# A nanobody against a colicin E3-like ribonuclease domain

The target was a bacterial protein containing a colicin E3-like ribonuclease domain. Its site combined a surface of strands with neighboring loops, one near the start of the chain and one toward the end. All structures and outcomes here were computed, and none was tested experimentally.

Target sequence: MDPYKGSVRTNGRSGKSARFYEWDHTHNDIEVYGPGPAYRHLGSMDPRDGDMYKGPVKGRNLQGKLR

Starting nanobody: QVQLQESGGGLVQAGGSLRLSCAASGYTDYILAEGWYRQAPGKEREFVAAIPSGGNTLYADSVKGRFTISRDNAKNTVYLQMNSLKPEDTAVYYCAALVPDYDERRYWGQGTQVTVSS

Co-folded model of the target and the binder:
Amino acid sequence: MDPYKGSVRTNGRSGKSARFYEWDHTHNDIEVYGPGPAYRHLGSMDPRDGDMYKGPVKGRNLQGKLR
Amino acid sequence: QVQLQESGGGLVQAGGSLRLSCAASGYTDYILAEGWYRQAPGKEREFVAAIPSGGNTLYADSVKGRFTISRDNAKNTVYLQMNSLKPEDTAVYYCAALVPDYDERRYWGQGTQVTVSS
């Protein structure tokens, strides 16, 4: 799978394993989202070590960006 | 399956400068972030600087204002410009790449020695 979907980074996987990543300039971390069509927010990742250190935010998703 | 190779280390007098390079090969298009870490003898490996894809550069407090991380996307190479070097900066410097995978979050280079003499 393409490492990008539009301007959004991916992990190159499909189906349930697909993940999407967007930089959060406010918190200096990486927002992580699940597979389409919902693209639900799964949490925030520390860019230094890859730890998921914040949980999901309700209603946050990439549908508007990834249609 | 990312391979990282550091270069540019050496011996330098305090106050001097060095530029480290980290060439990446393999499945580099999936790298989310690259960075530099260092480990002095008898100490734990510590964070130095990171350059996330599409994000702001990050620095450890001890190196802010002296070190600059940058990236040449065409060469798949990350640089660490180290100025105003101090003996406390003496360490093996490792390049690392964060790749989104279930089991392996970071790939590491072999390390390059930086020695700062007073």
């Amino acid at each position: 799978m393409d490492p990008y979907k539009g301007s959004v980074r991916t992990n190159g996987r499909s189906g349930k394993s697909a993940r999407f990543y967007e930089w959060d300039h406010t918190h200096n971390d990486i927002e992580v989202y699940g597979p389409g069509p919902a693209y639900r927010h799964l949490g925030s990742m520390d860019p230094r070590d890859g730890d998921m250190y914040k949980g999901p935010v309700k209603g946050r998703n990439l549908q508007g960006k990834l249609r | 399956q990312v391979q990282l190779q550091e270069s540019g280390g050496g011996l330098v007098q305090a106050g001097g400068s060095l530029r480290l390079s980290c060439a990446a090969s393999g499945y580099t298009d999936y790298i989310l972030a690259e960075g530099w870490y260092r480990q002095a003898p008898g100490k734990e490996r510590e964070f130095v600087a990171a350059i996330p894809s599409g994000g702001n550069t990050l620095y450890a407090d001890s190196v802010k204002g002296r070190f600059t991380i940058s990236r040449d996307n065409a060469k798949n190479t990350v640089y660490l410009q180290m100025n105003s070097l101090k003996p406390e900066d003496t360490a093996v410097y490792y390049c690392a790449a964060l790749v989104p995978d279930y089991d392996e979050r970071r790939y590491w280079g072999q390390g390059t020695q930086v020695t700062v003499s007073s």

Numbering is sequential along each chain, with no antibody scheme. Initially, the nanobody's CDR1 lay along target R9, CDR2 met W23 and N28, and CDR3 reached R13, Y21 and the P47–G50 loop. Each step was compared with the reference, the best design up to then. Substitutions always refer to the nanobody.

## The P47–G50 loop and its surroundings

G55→I + L98→I was predicted to destabilize the complex. G55 in CDR2 had grazed target W23 and H25, while L98 in CDR3 had rested against P47 and G50. The variant could not be placed reliably, leaving the cause unclear.

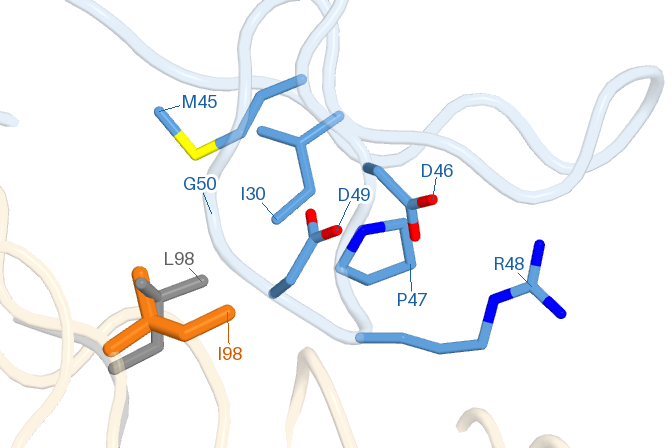
L98→I near target P47 and G50, with the old side chain gray, the new one orange and target residues blue. Throughout, dashed lines are the polar contacts of just the one model drawn; the description keeps to bonds found in a majority of the models.

L32→Q + N56→L + P100→S appeared to compromise modelled binding severely. Binder L32 and P100 had both leaned on target Y21, and N56 had hydrogen-bonded to N28. No dependable pose emerged, but polar groups may have suited the tyrosine ring poorly, and leucine's side chain cannot hydrogen-bond.

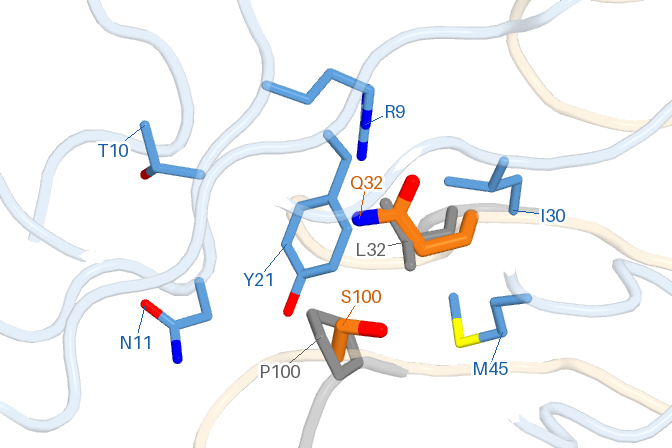
L32→Q + P100→S around target Y21.

For Y30→I + L98→S + Y102→Q, the predicted verdict was strongly destabilizing. Binder Y30 had hydrogen-bonded to the target's M1 backbone and covered P3, N11 and G12; Y102 had only brushed R13. The pose became uncertain, possibly because smaller side chains at 30 and 98 surrendered nonpolar contact.

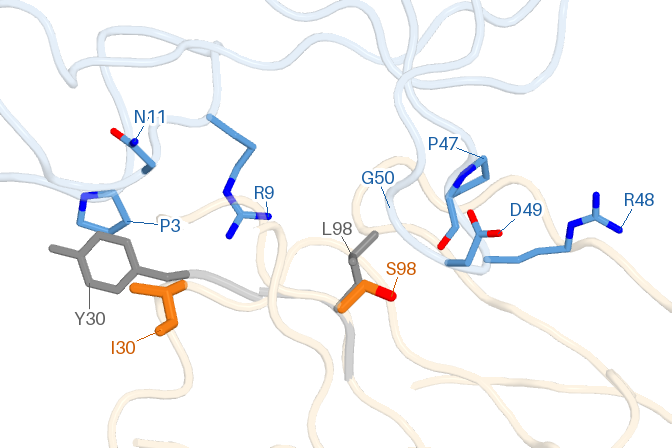
Y30→I + L98→S, overlaid on the earlier pose, near target P3, N11, P47 and G50.

G55→Y + Y102→D lowered the complex's computed stability. Binder D102 formed a salt bridge with target R13 and N56 gained contact with H25, while Y55 found no lasting partner. The contacts did not explain the loss.

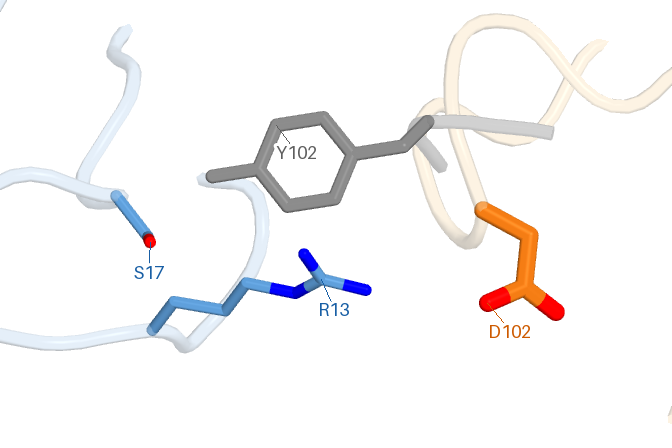
Y102→D beside target R13 and S17.

L98→P + R106→N looked very damaging to predicted binding. These CDR3 residues had held target P47, G50 and D49, and the variant had no trustworthy placement. Proline may have distorted the backbone, while asparagine removed a positive charge beside an aspartate.

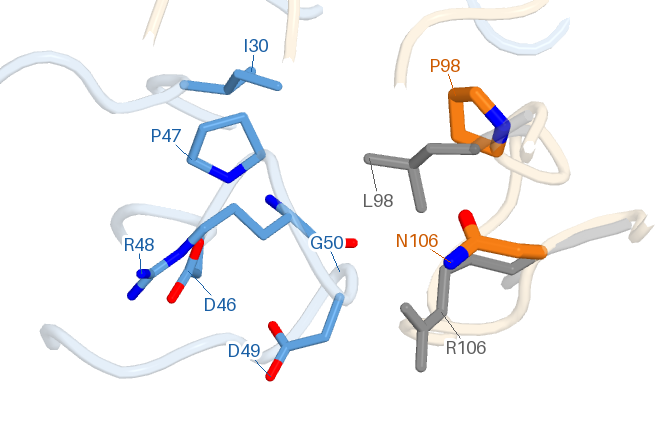
L98→P + R106→N, overlaid on the earlier pose, beside target P47, D49 and G50.

## The strands around R9, Y21 and W23

S53→W + P100→A + Y102→F was judged stabilizing in the prediction and became the reference. In CDR2, S53 had hydrogen-bonded to target R9; W53 instead spread across R9, Y21, E22 and I30 and hydrogen-bonded to the S7 backbone. Binder A100 kept Y21 and added N11, whereas F102 had no persistent contact. Binder A33 reached P47, and Y30 released M1 and P3. The broad indole ring plausibly drove the gain, although it was not tested alone.

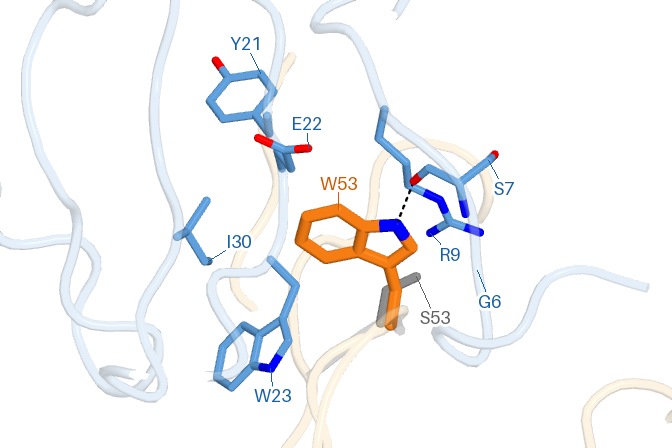
S53→W among target S7, R9, Y21, E22 and I30.

I31→P + G54→K + R105→L was expected to destabilize the complex. Binder P31 preserved the backbone hydrogen bond to target R9, K54 lay against S7, W23 and H25, and L105 skimmed G50. However, binder Y30 traded N11 and G12 for R9, and R106 lost a hydrogen bond to the R48 backbone. Those losses may have outweighed the additions.

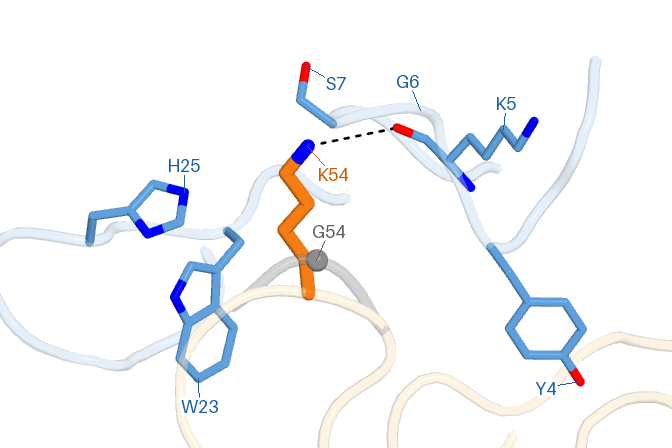
G54→K beside target S7, W23 and H25.

Y30→A + L32→P + R106→L appeared to weaken predicted binding. The pose shifted: binder A30 made a backbone hydrogen bond with target T10, P32 met Y21 and I30, and D103 paired with R13. But binder W53 left Y21 and E22, and L106 lacked arginine's bond to R48. The new contacts apparently did not compensate.

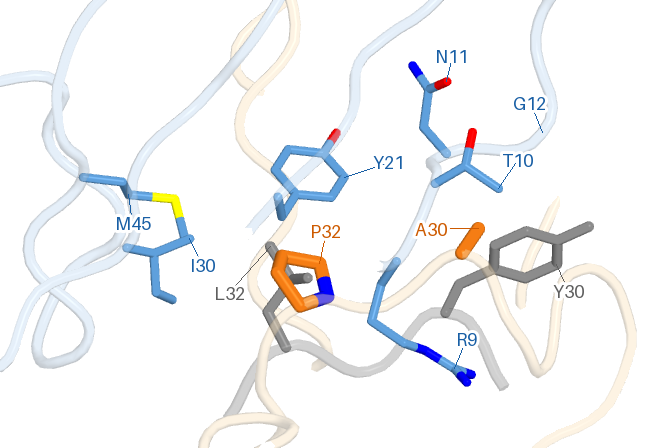
Y30→A + L32→P near target T10, N11, Y21 and I30.

## Around P47 and M45

The computed verdict on G55→L + L98→K was sharply unfavorable. Binder L55 engaged nothing consistently, and K98 kept target G50 but lost P47. Binder L58 replaced A33 against that proline. A charged side chain probably fitted this nonpolar patch poorly.

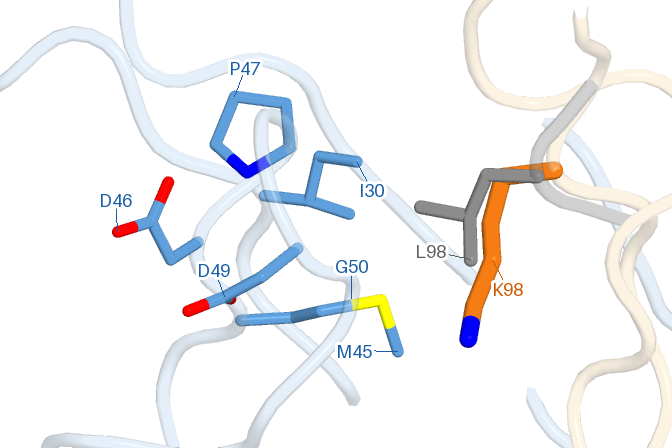
L98→K near target M45, P47 and G50.

A33→L + L58→I + R106→H left the modelled complex less stable. Binder L33 still touched target P47, and I58 exchanged N28 for W23 and P47, but L98 lost P47. H106 stayed beside D49 without bonding to the R48 backbone, perhaps because histidine lacks arginine's reach.

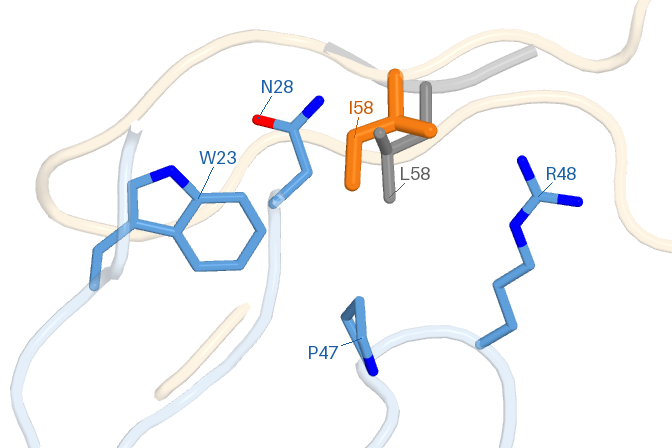
L58→I near target W23, N28 and P47.

L98→E + A100→R + R106→K appeared to undermine predicted binding badly. The old residues had contacted the target's P47–G50 loop, N11 and Y21; the variant's position was unresolved. Charges replacing nonpolar side chains at 98 and 100 were a plausible cause.

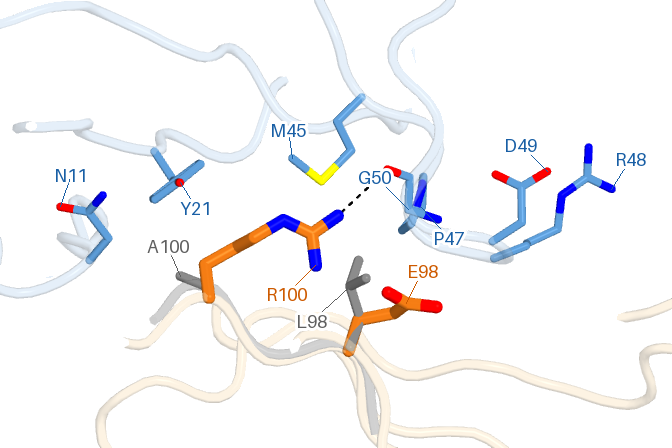
L98→E + A100→R near target N11, Y21, P47 and G50.

A33→V + P52→N + E104→P was computed to be stabilizing and was carried forward. Binder V33 and N52 retained target P47 and W23, respectively. E104 had lacked a regular partner, but P104 settled against M45, a natural match for its nonpolar ring, and may also have stiffened CDR3. Binder L32 additionally reached R9, and L58 reached W23. No single substitution could be credited.

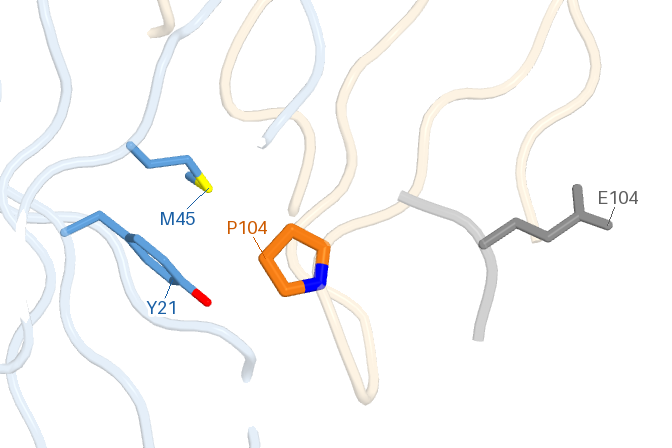
E104→P near target Y21 and M45, with the old binder overlaid on the new pose.

L58→P + L98→V + R106→Y was predicted to destabilize the complex greatly. Binder L58 had spanned target W23, N28 and P47, while L98 and R106 had held the P47–G50 loop. No convincing pose remained; shortening both leucines and removing the arginine may have loosened that whole side.

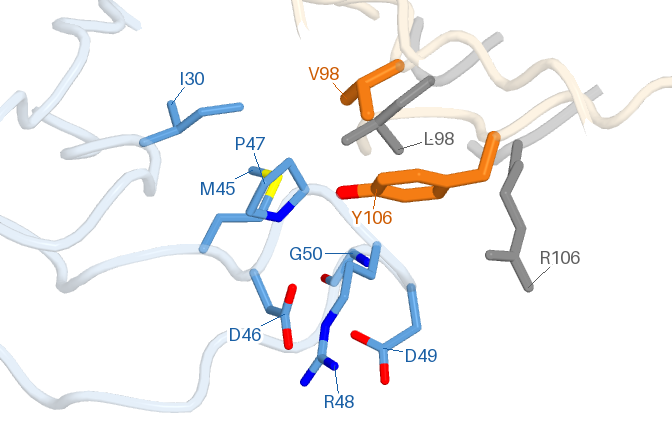
R106→Y + L98→V beside target P47, R48, D49 and G50.

## The Y21 and W23 face

I31→K + L58→Y + A100→M seemed to cost a great deal of predicted binding. Binder I31 had lightly touched target R9, L58 had lain by W23, and A100 against N11 and Y21. With no reliable structure, repulsion between lysine and R9, or crowding at 58 and 100, remained conjecture.

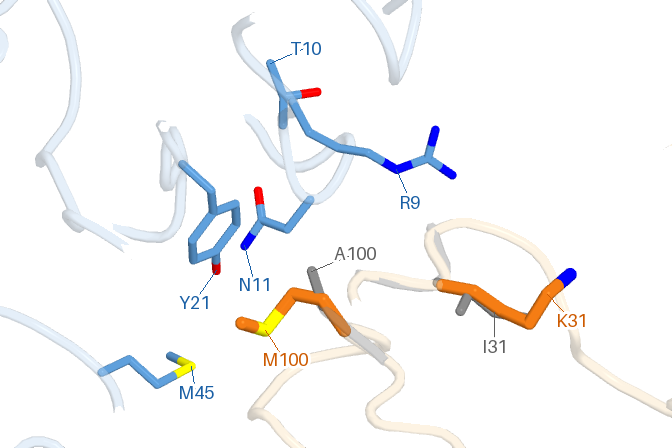
A100→M + I31→K near target R9, N11 and Y21.

For E34→T + N52→I, the modelled verdict was stabilizing, and the variant became the reference. Binder position 34 had no stable target contact before or after. I52 kept target W23, offering the indole a more hydrophobic partner, which may have helped. Meanwhile, binder L98 moved from P47 to M45, and P104 gained Y21.

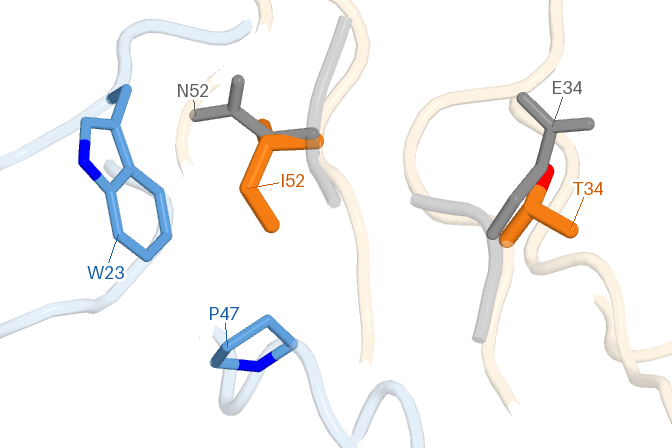
N52→I + E34→T near target W23 and P47.

W53→V + A100→I reduced the complex's predicted stability. Binder W53 had covered target R9, Y21, E22, W23 and I30; valine reached only R9. I100 kept Y21 but lost N11. Backbone hydrogen bonds from binder D29 and I31 to R9, and from D101 to N11, also disappeared, suggesting that the changed side-chain sizes had unseated neighboring loops.

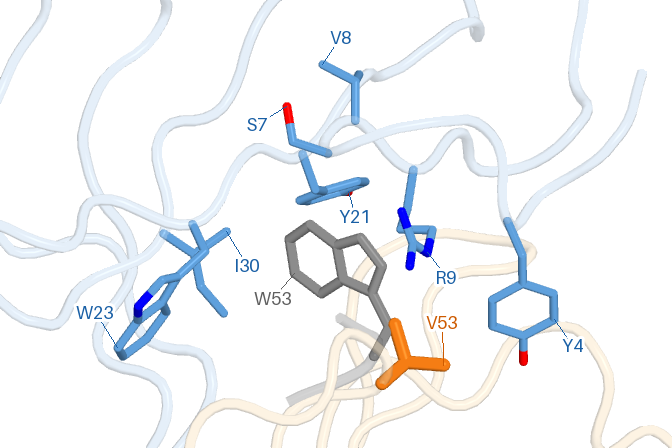
W53→V among target R9, Y21, W23 and I30.

## What the target wants

The best design came from E34→T + N52→I and also carried V33, W53, A100, F102 and P104. Its predicted binding was far better than the starting nanobody's, with moderate confidence in the interface.

Final nanobody: QVQLQESGGGLVQAGGSLRLSCAASGYTDYILVTGWYRQAPGKEREFVAAIIWGGNTLYADSVKGRFTISRDNAKNTVYLQMNSLKPEDTAVYYCAALVADFDPRRYWGQGTQVTVSS

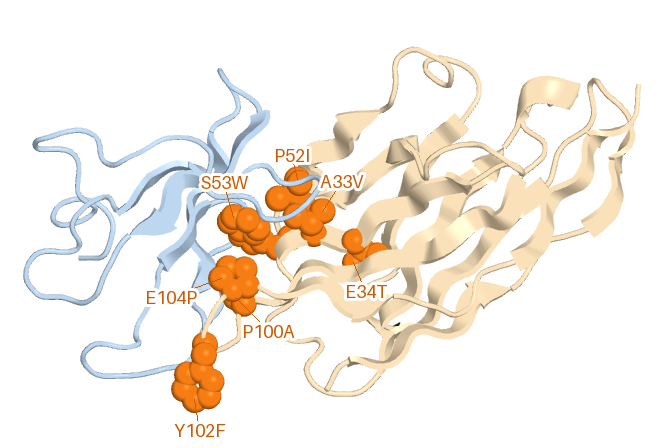
The final complex, with target pale blue, binder pale orange and side chains differing from the start as orange spheres.

The predictions favored a largely nonpolar center: a broad aromatic at binder 53 over target R9, Y21 and W23, hydrophobic I52 and L58 beside W23, and L32 and a small A100 against Y21. Binder V33 covered target P47, while L98 and P104 met M45.

Around that center, they favored keeping binder Y30 against target N11 and G12, the CDR1 backbone bonds to R9, and D101's salt bridge with R13. Binder R106 and framework Y37 hydrogen-bonded to the target's R48 backbone, with F47 resting against that residue.

They disfavored variants that replaced L98 or R106, shrank W53, put larger residues in place of A100 or added bulk at G55. Because substitutions always came in groups, these remain tendencies, but extra contacts at the rim repeatedly failed to make up for disturbing established ones.